Student: What are the starting sequences?

Tutor: The target is a galectin from Channa argus, possibly a single domain of it: MLKTTFRAGQTLTIGGVPTLKAEDFSVNICTDDNNIALHVNPRFQYHDDKKKVVFNSCQGGSWEQEIREGEFPFFHGTEFKIVIKFNGKDFVVTFSDGTNVVFLNRIGLEEYPFINIHGDCSITSFNIV

The binder is a nanobody, numbered sequentially along its chain: QVQLQESGGGLVQAGGSLRLSCAASGSISNIVFMGWYRQAPGKEREQVAGILFDGYTHYADSVKGRFTISRDNDTVYLQMNSLKPEDTAVYYCAALVYTVGRGLSPEKYWGQGTQVTVSS

Student: And the site?

Tutor: It is a strand surface carrying the target's Lys81, Val83, Val92 and Thr94, bordered by loop residues such as Glu79, Asn87 and Asp97. All three of the binder's CDR loops touch it. Every structure and outcome here is computed, and none is measured. Each round modifies the best design so far, the template.

Student: Is the His58→Arg variant predicted to bind less or more avidly than the starting design?

Tutor: More avidly, so it becomes the template. Both side chains, in CDR2, rest against the target's Asp97, and the binder's Leu52 now also reaches the target's Ser96. Arginine may suit the acidic neighbour, although no salt bridge appears.

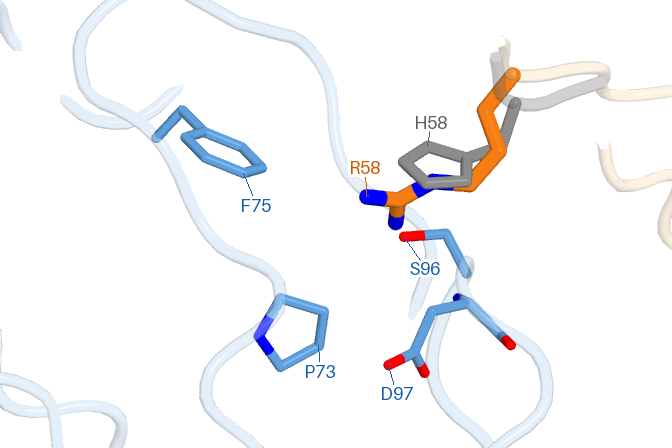
His58→Arg near the target's Pro73, Phe75, Ser96 and Asp97, with the old side chain gray, the new one orange and target residues blue. Each close-up shows one of several predicted models, with close polar atoms joined by dashes; the text goes by what most predictions agree on, which may be fewer bonds.

Student: Do Tyr56→Ala and Leu96→Gly together weaken predicted binding?

Tutor: Yes, greatly, and no reliable binding arrangement emerges. Tyr56 in CDR2 lies against the target's Glu79, Lys81 and Ser96 and hydrogen-bonds to the Glu79 backbone, while Leu96 in CDR3 touches the target's Asn100. Both replacements strip away contact surface, so either could be responsible.

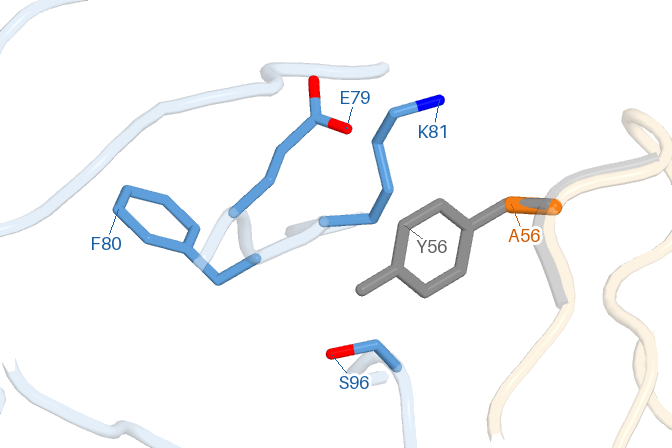
Tyr56→Ala, overlaid on the template's pose, with the target's Glu79, Phe80, Lys81 and Ser96.

Student: Does a variant with Tyr98→Ile and Leu104→Ile gain or lose affinity?

Tutor: It loses predicted affinity. In CDR3, Ile98 sits against the target's Lys85 and Val92, which tyrosine only grazes. But Ile104 gives up leucine's contact and backbone hydrogen bond with the target's Asn87. That loss may outweigh the gain, though other contacts shift too.

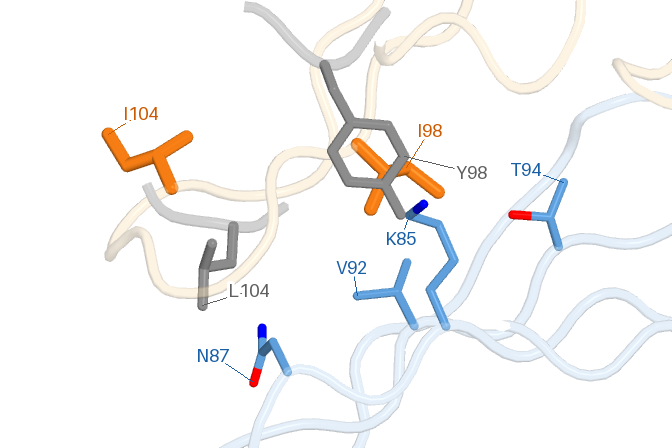
Tyr98→Ile and Leu104→Ile with the target's Lys85, Asn87, Val92 and Thr94.

Student: Weaker or stronger: the binder with Gly103→Arg?

Tutor: Weaker, as modelled. Neither residue at this CDR3 position makes lasting contact with the target, so the contacts don't explain the result.

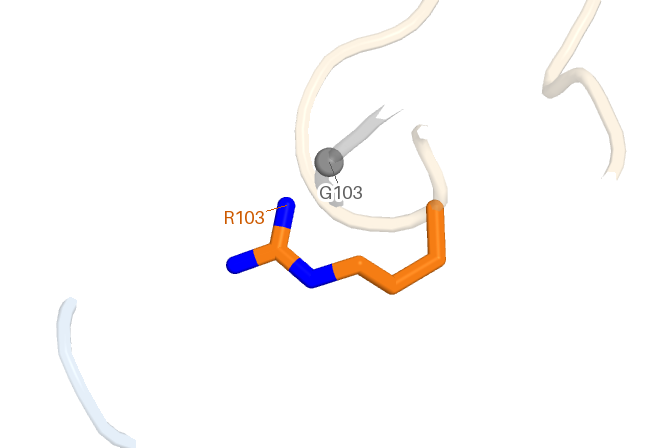
Gly103→Arg, with no target residue close enough to draw.

Student: With Arg58→Thr and Leu104→His, is binding less or more avid?

Tutor: Less avid, by prediction. The shorter Thr58 touches the target's Ser96 instead of Asp97, and His104 lets go of the target's Asn87. The binder's Tyr98 gains contacts, but its Val32 leaves the target's Thr94. The two replacements' effects cannot be separated.

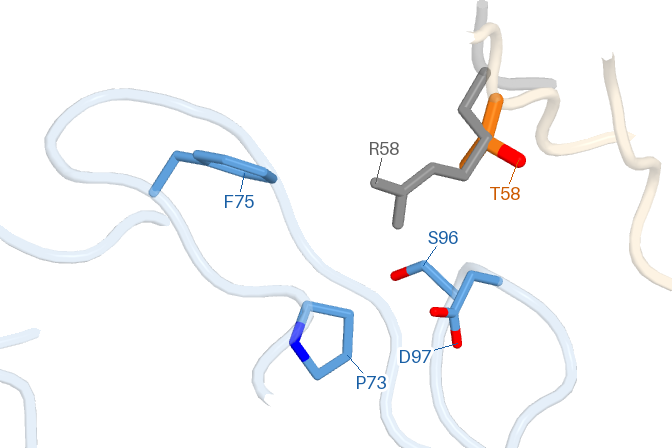
Arg58→Thr with the target's Pro73, Phe75, Ser96 and Asp97.

Student: Does combining Phe33→Leu with Tyr98→Leu weaken binding?

Tutor: Yes, the predicted drop is steep, and the binder finds no convincing placement. Phe33 in CDR1 covers the target's Asp97 and Gly98, and Tyr98 brushes the target's Lys85 and Val92. A flat ring may fit over the exposed backbone at glycine better than leucine does, but two rings are lost at once.

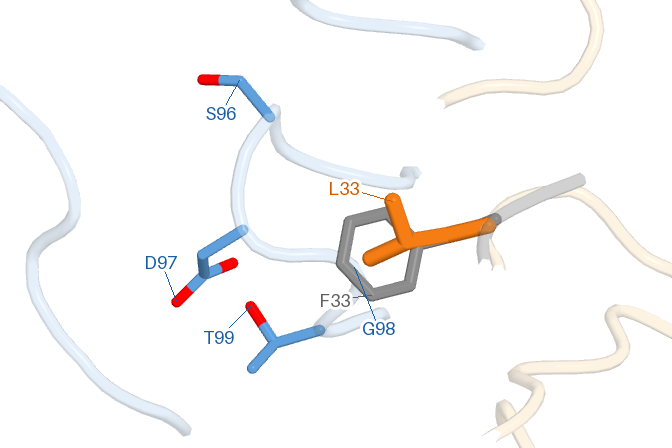
Phe33→Leu, overlaid on the template's pose, with the target's Ser96, Asp97, Gly98 and Thr99.

Student: Is affinity gained or lost with Leu52→Gln and Tyr98→Val?

Tutor: Much is predicted to be lost, and the complex becomes uncertain. Leu52 in CDR2 nestles against the target's Lys81 and Ser96. Lysine's long hydrocarbon stem may prefer leucine to a polar amide, though shrinking the binder's Tyr98 could also matter.

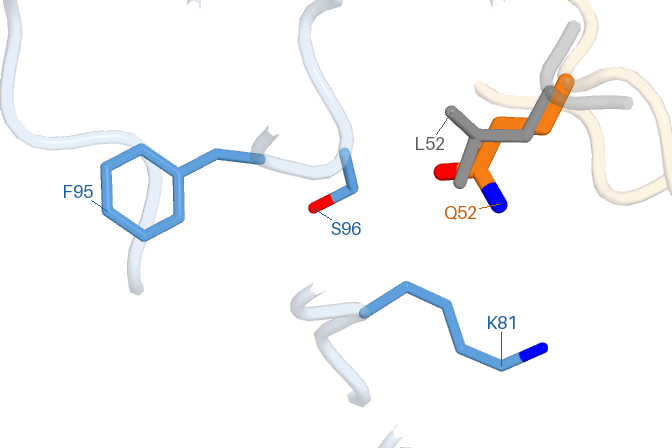
Leu52→Gln, overlaid on the template's pose, with the target's Lys81, Phe95 and Ser96.

Student: Weaker or stronger: Arg58→Lys?

Tutor: Far weaker, in the prediction. Lysine leaves the target's Asp97 and only skims its Pro73, Phe75, Thr78, Glu79 and Ser96. Positive charge alone is apparently not enough, and arginine's broad, flat guanidinium group may be what fits here.

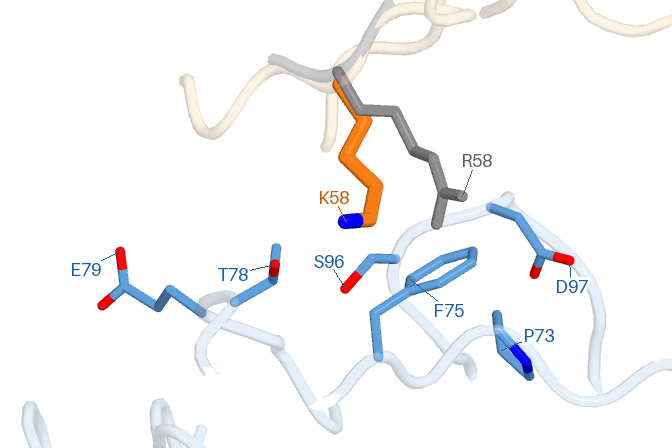
Arg58→Lys with the target's Pro73, Phe75, Thr78, Glu79, Ser96 and Asp97.

Student: Does a variant with Asp54→Asn and Arg58→Lys bind less or more avidly than the template?

Tutor: It is expected to bind much less avidly, with no dependable pose. Neutral asparagine cannot keep the salt bridge from Asp54 in CDR2 to the target's Lys81. However, Lys58 is already very costly alone, so this round cannot tell us the bridge's worth.

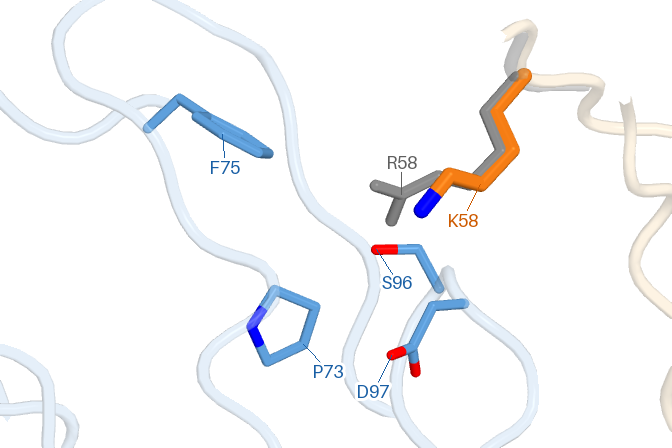
Arg58→Lys, overlaid on the template's pose, with the target's Pro73, Phe75, Ser96 and Asp97.

Student: Does Pro106→Leu weaken binding?

Tutor: Yes, severely, according to the prediction, which no longer settles on a complex. Pro106 in CDR3 rests on the target's Val92. Leucine is also nonpolar, so its shape, or the way it lets the loop bend, may be the difficulty.

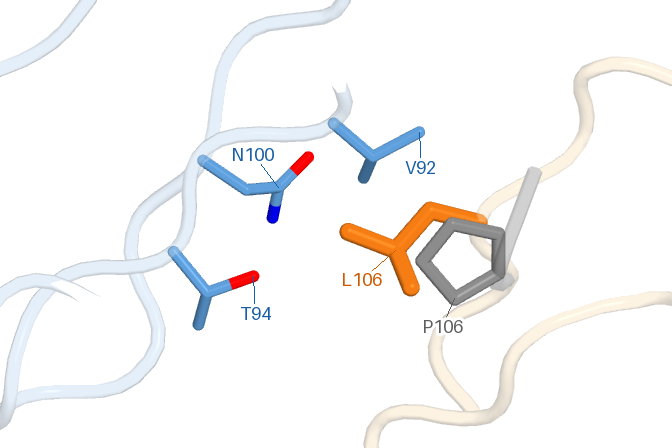
Pro106→Leu with the target's Val92, Thr94 and Asn100.

Student: Do Leu52→Arg and Ser105→Thr bring a gain or a loss of affinity?

Tutor: A large predicted loss, leaving the binder's position unresolved. Arg52 would put a positive charge where leucine meets the target's Lys81, plausibly causing repulsion. Ser105 in CDR3 only grazes the target's Val92 and Val102, and this pairing doesn't reveal what threonine does there.

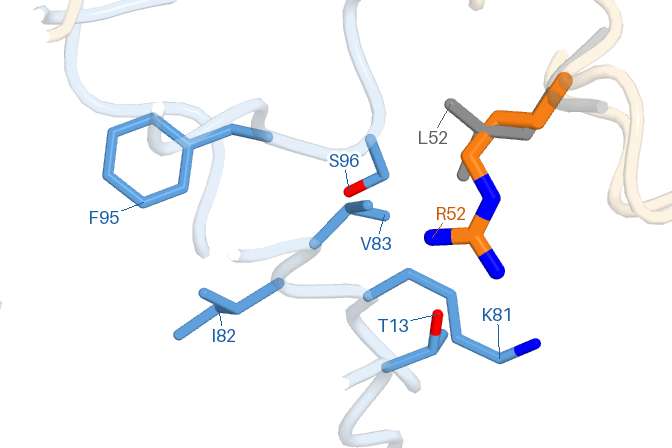
Leu52→Arg, overlaid on the template's pose, with the target's Thr13, Lys81, Ile82, Val83, Phe95 and Ser96.

Student: Weaker or stronger: the binder with Leu96→Ile?

Tutor: Much weaker, as computed, and without a trustworthy pose. Leu96 touches the target's Asn100. Isoleucine is the same size but branches closer to the backbone, which may disturb that fit or the base of CDR3.

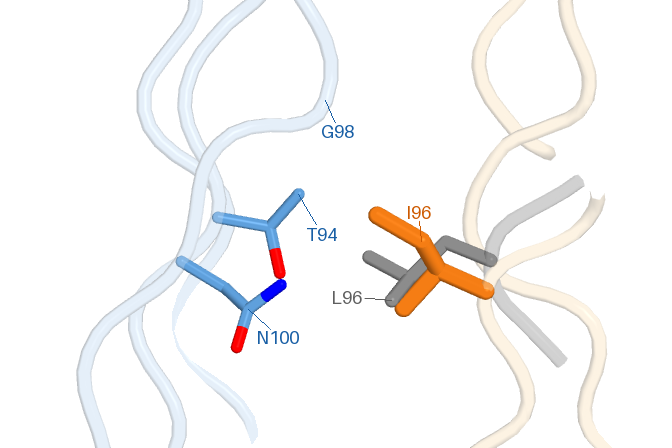
Leu96→Ile with the target's Thr94, Gly98 and Asn100.

Student: Is the Phe53→Ile variant less or more avid?

Tutor: Far less avid, by prediction, with no clear docking position. Phe53 in CDR2 lies on the target's Val83. Isoleucine keeps the nonpolar character, so the ring's reach or flatness probably matters.

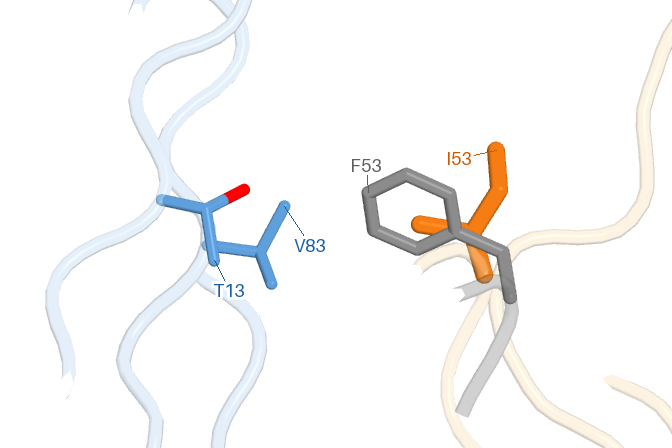
Phe53→Ile with the target's Thr13 and Val83.

Student: Does Tyr56→Gln weaken binding?

Tutor: Yes, predicted binding falls sharply and no credible complex forms. Glutamine can make hydrogen bonds, but it has no ring to lay across the target's Glu79, Lys81 and Ser96. That surface seems to be what it lacks, as alanine does.

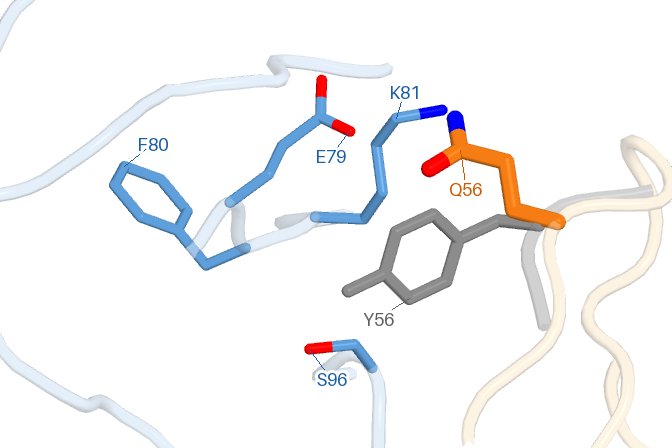
Tyr56→Gln, overlaid on the template's pose, with the target's Glu79, Phe80, Lys81 and Ser96.

Student: Does a variant with Tyr56→Phe and Ser105→Thr gain or lose affinity?

Tutor: It gains a great deal of predicted affinity and becomes the template. Phe56 drops the hydrogen bond to the target's Glu79 backbone, but keeps tyrosine's other contacts and adds the target's Phe80. Thr105, with its extra methyl group, sits properly against the target's Val92 and Val102. Either replacement could drive the gain, but the hydroxyl at 56 looks dispensable.

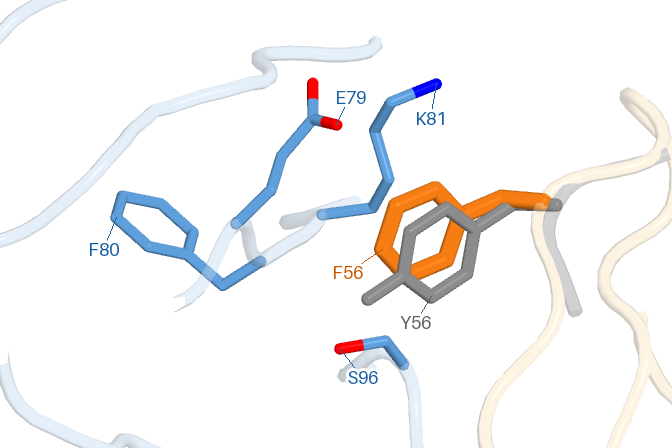
Tyr56→Phe with the target's Glu79, Phe80, Lys81 and Ser96.

Student: Weaker or stronger: Gly103→Arg with Pro106→Ile?

Tutor: Stronger, as modelled, and both are carried forward. Arg103 forms a salt bridge with the target's Asp90, despite lying close to the like-charged Lys89. Ile106 keeps proline's contact with the target's Val92 and adds Asn100. Nearby, the binder's Arg102 takes over from Leu104 in hydrogen-bonding to the target's Asn87, and the binder's Leu96 shifts from the target's Asn100 to Gly98.

Arg103 alone is unfavorable in the earlier template, as is leucine at 106. Perhaps Ile106 or the previous round's replacements reposition CDR3 so that arginine finds a partner, but neither new residue can take sole credit.

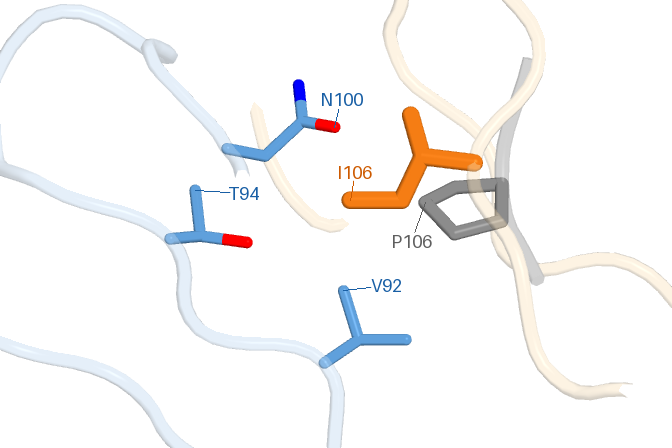
Pro106→Ile with the target's Val92, Thr94 and Asn100.

Student: Does the Tyr98→Arg variant bind less or more avidly than this template?

Tutor: Much less avidly, the prediction says, and its placement is unreliable. Tyr98 now rests on the target's Lys85 and Val92. Arginine would remove the ring and bring a positive charge beside that lysine, both plausible costs.

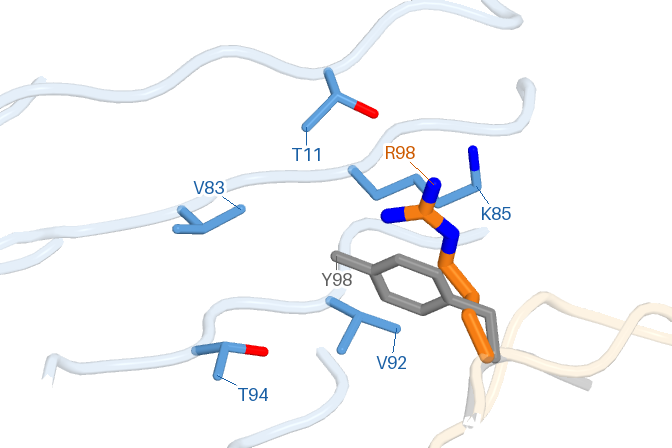
Tyr98→Arg, overlaid on the template's pose, with the target's Thr11, Val83, Lys85, Val92 and Thr94.

Student: Which design is best overall?

Tutor: The one with His58→Arg, Tyr56→Phe, Ser105→Thr, Gly103→Arg and Pro106→Ile. It is predicted to bind far better than the starting design, with a confidently modelled interface.

Its sequence is: QVQLQESGGGLVQAGGSLRLSCAASGSISNIVFMGWYRQAPGKEREQVAGILFDGFTRYADSVKGRFTISRDNDTVYLQMNSLKPEDTAVYYCAALVYTVGRRLTIEKYWGQGTQVTVSS

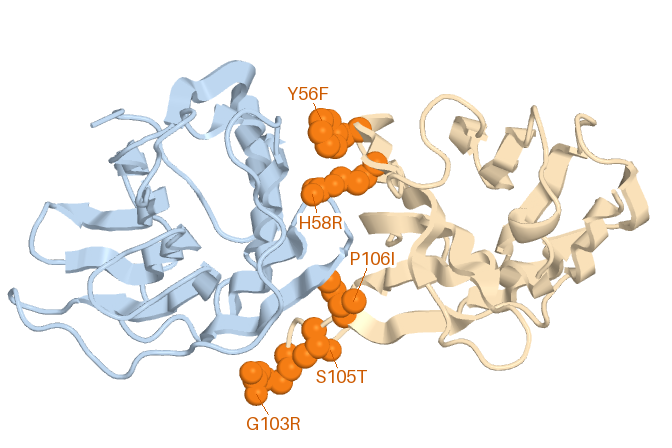
The whole final complex, with the target pale blue, the binder pale orange and side chains that differ from the start as orange spheres.

Student: What does this target want from a binder?

Tutor: The predictions favor rings and nonpolar side chains across the strands. In CDR2, that means Phe53 on the target's Val83, and Leu52 and Phe56 against the target's Lys81, which also pairs with the binder's Asp54. They favor arginine at 58, which in the final model touches the target's Phe75 and Ser96 and hydrogen-bonds to its Pro73 backbone. The binder's Phe33 and Leu96 cover the target's Gly98.

In CDR3, they favor Tyr98, Leu104, Thr105 and Ile106 over the patch around the target's Val92 and Val102, with Arg103 where the loop lets it reach the target's Asp90. Support for positions 33, 52, 54, 104 and 105 comes only from contacts and paired replacements, so it is less certain.

They argue against removing the rings at 53 and 56, and against arginine at 52 or 98, beside the target's lysines. They also warn against assuming that similar residues are interchangeable: lysine at 58, isoleucine at 96 and leucine at 106 each carry a large predicted cost.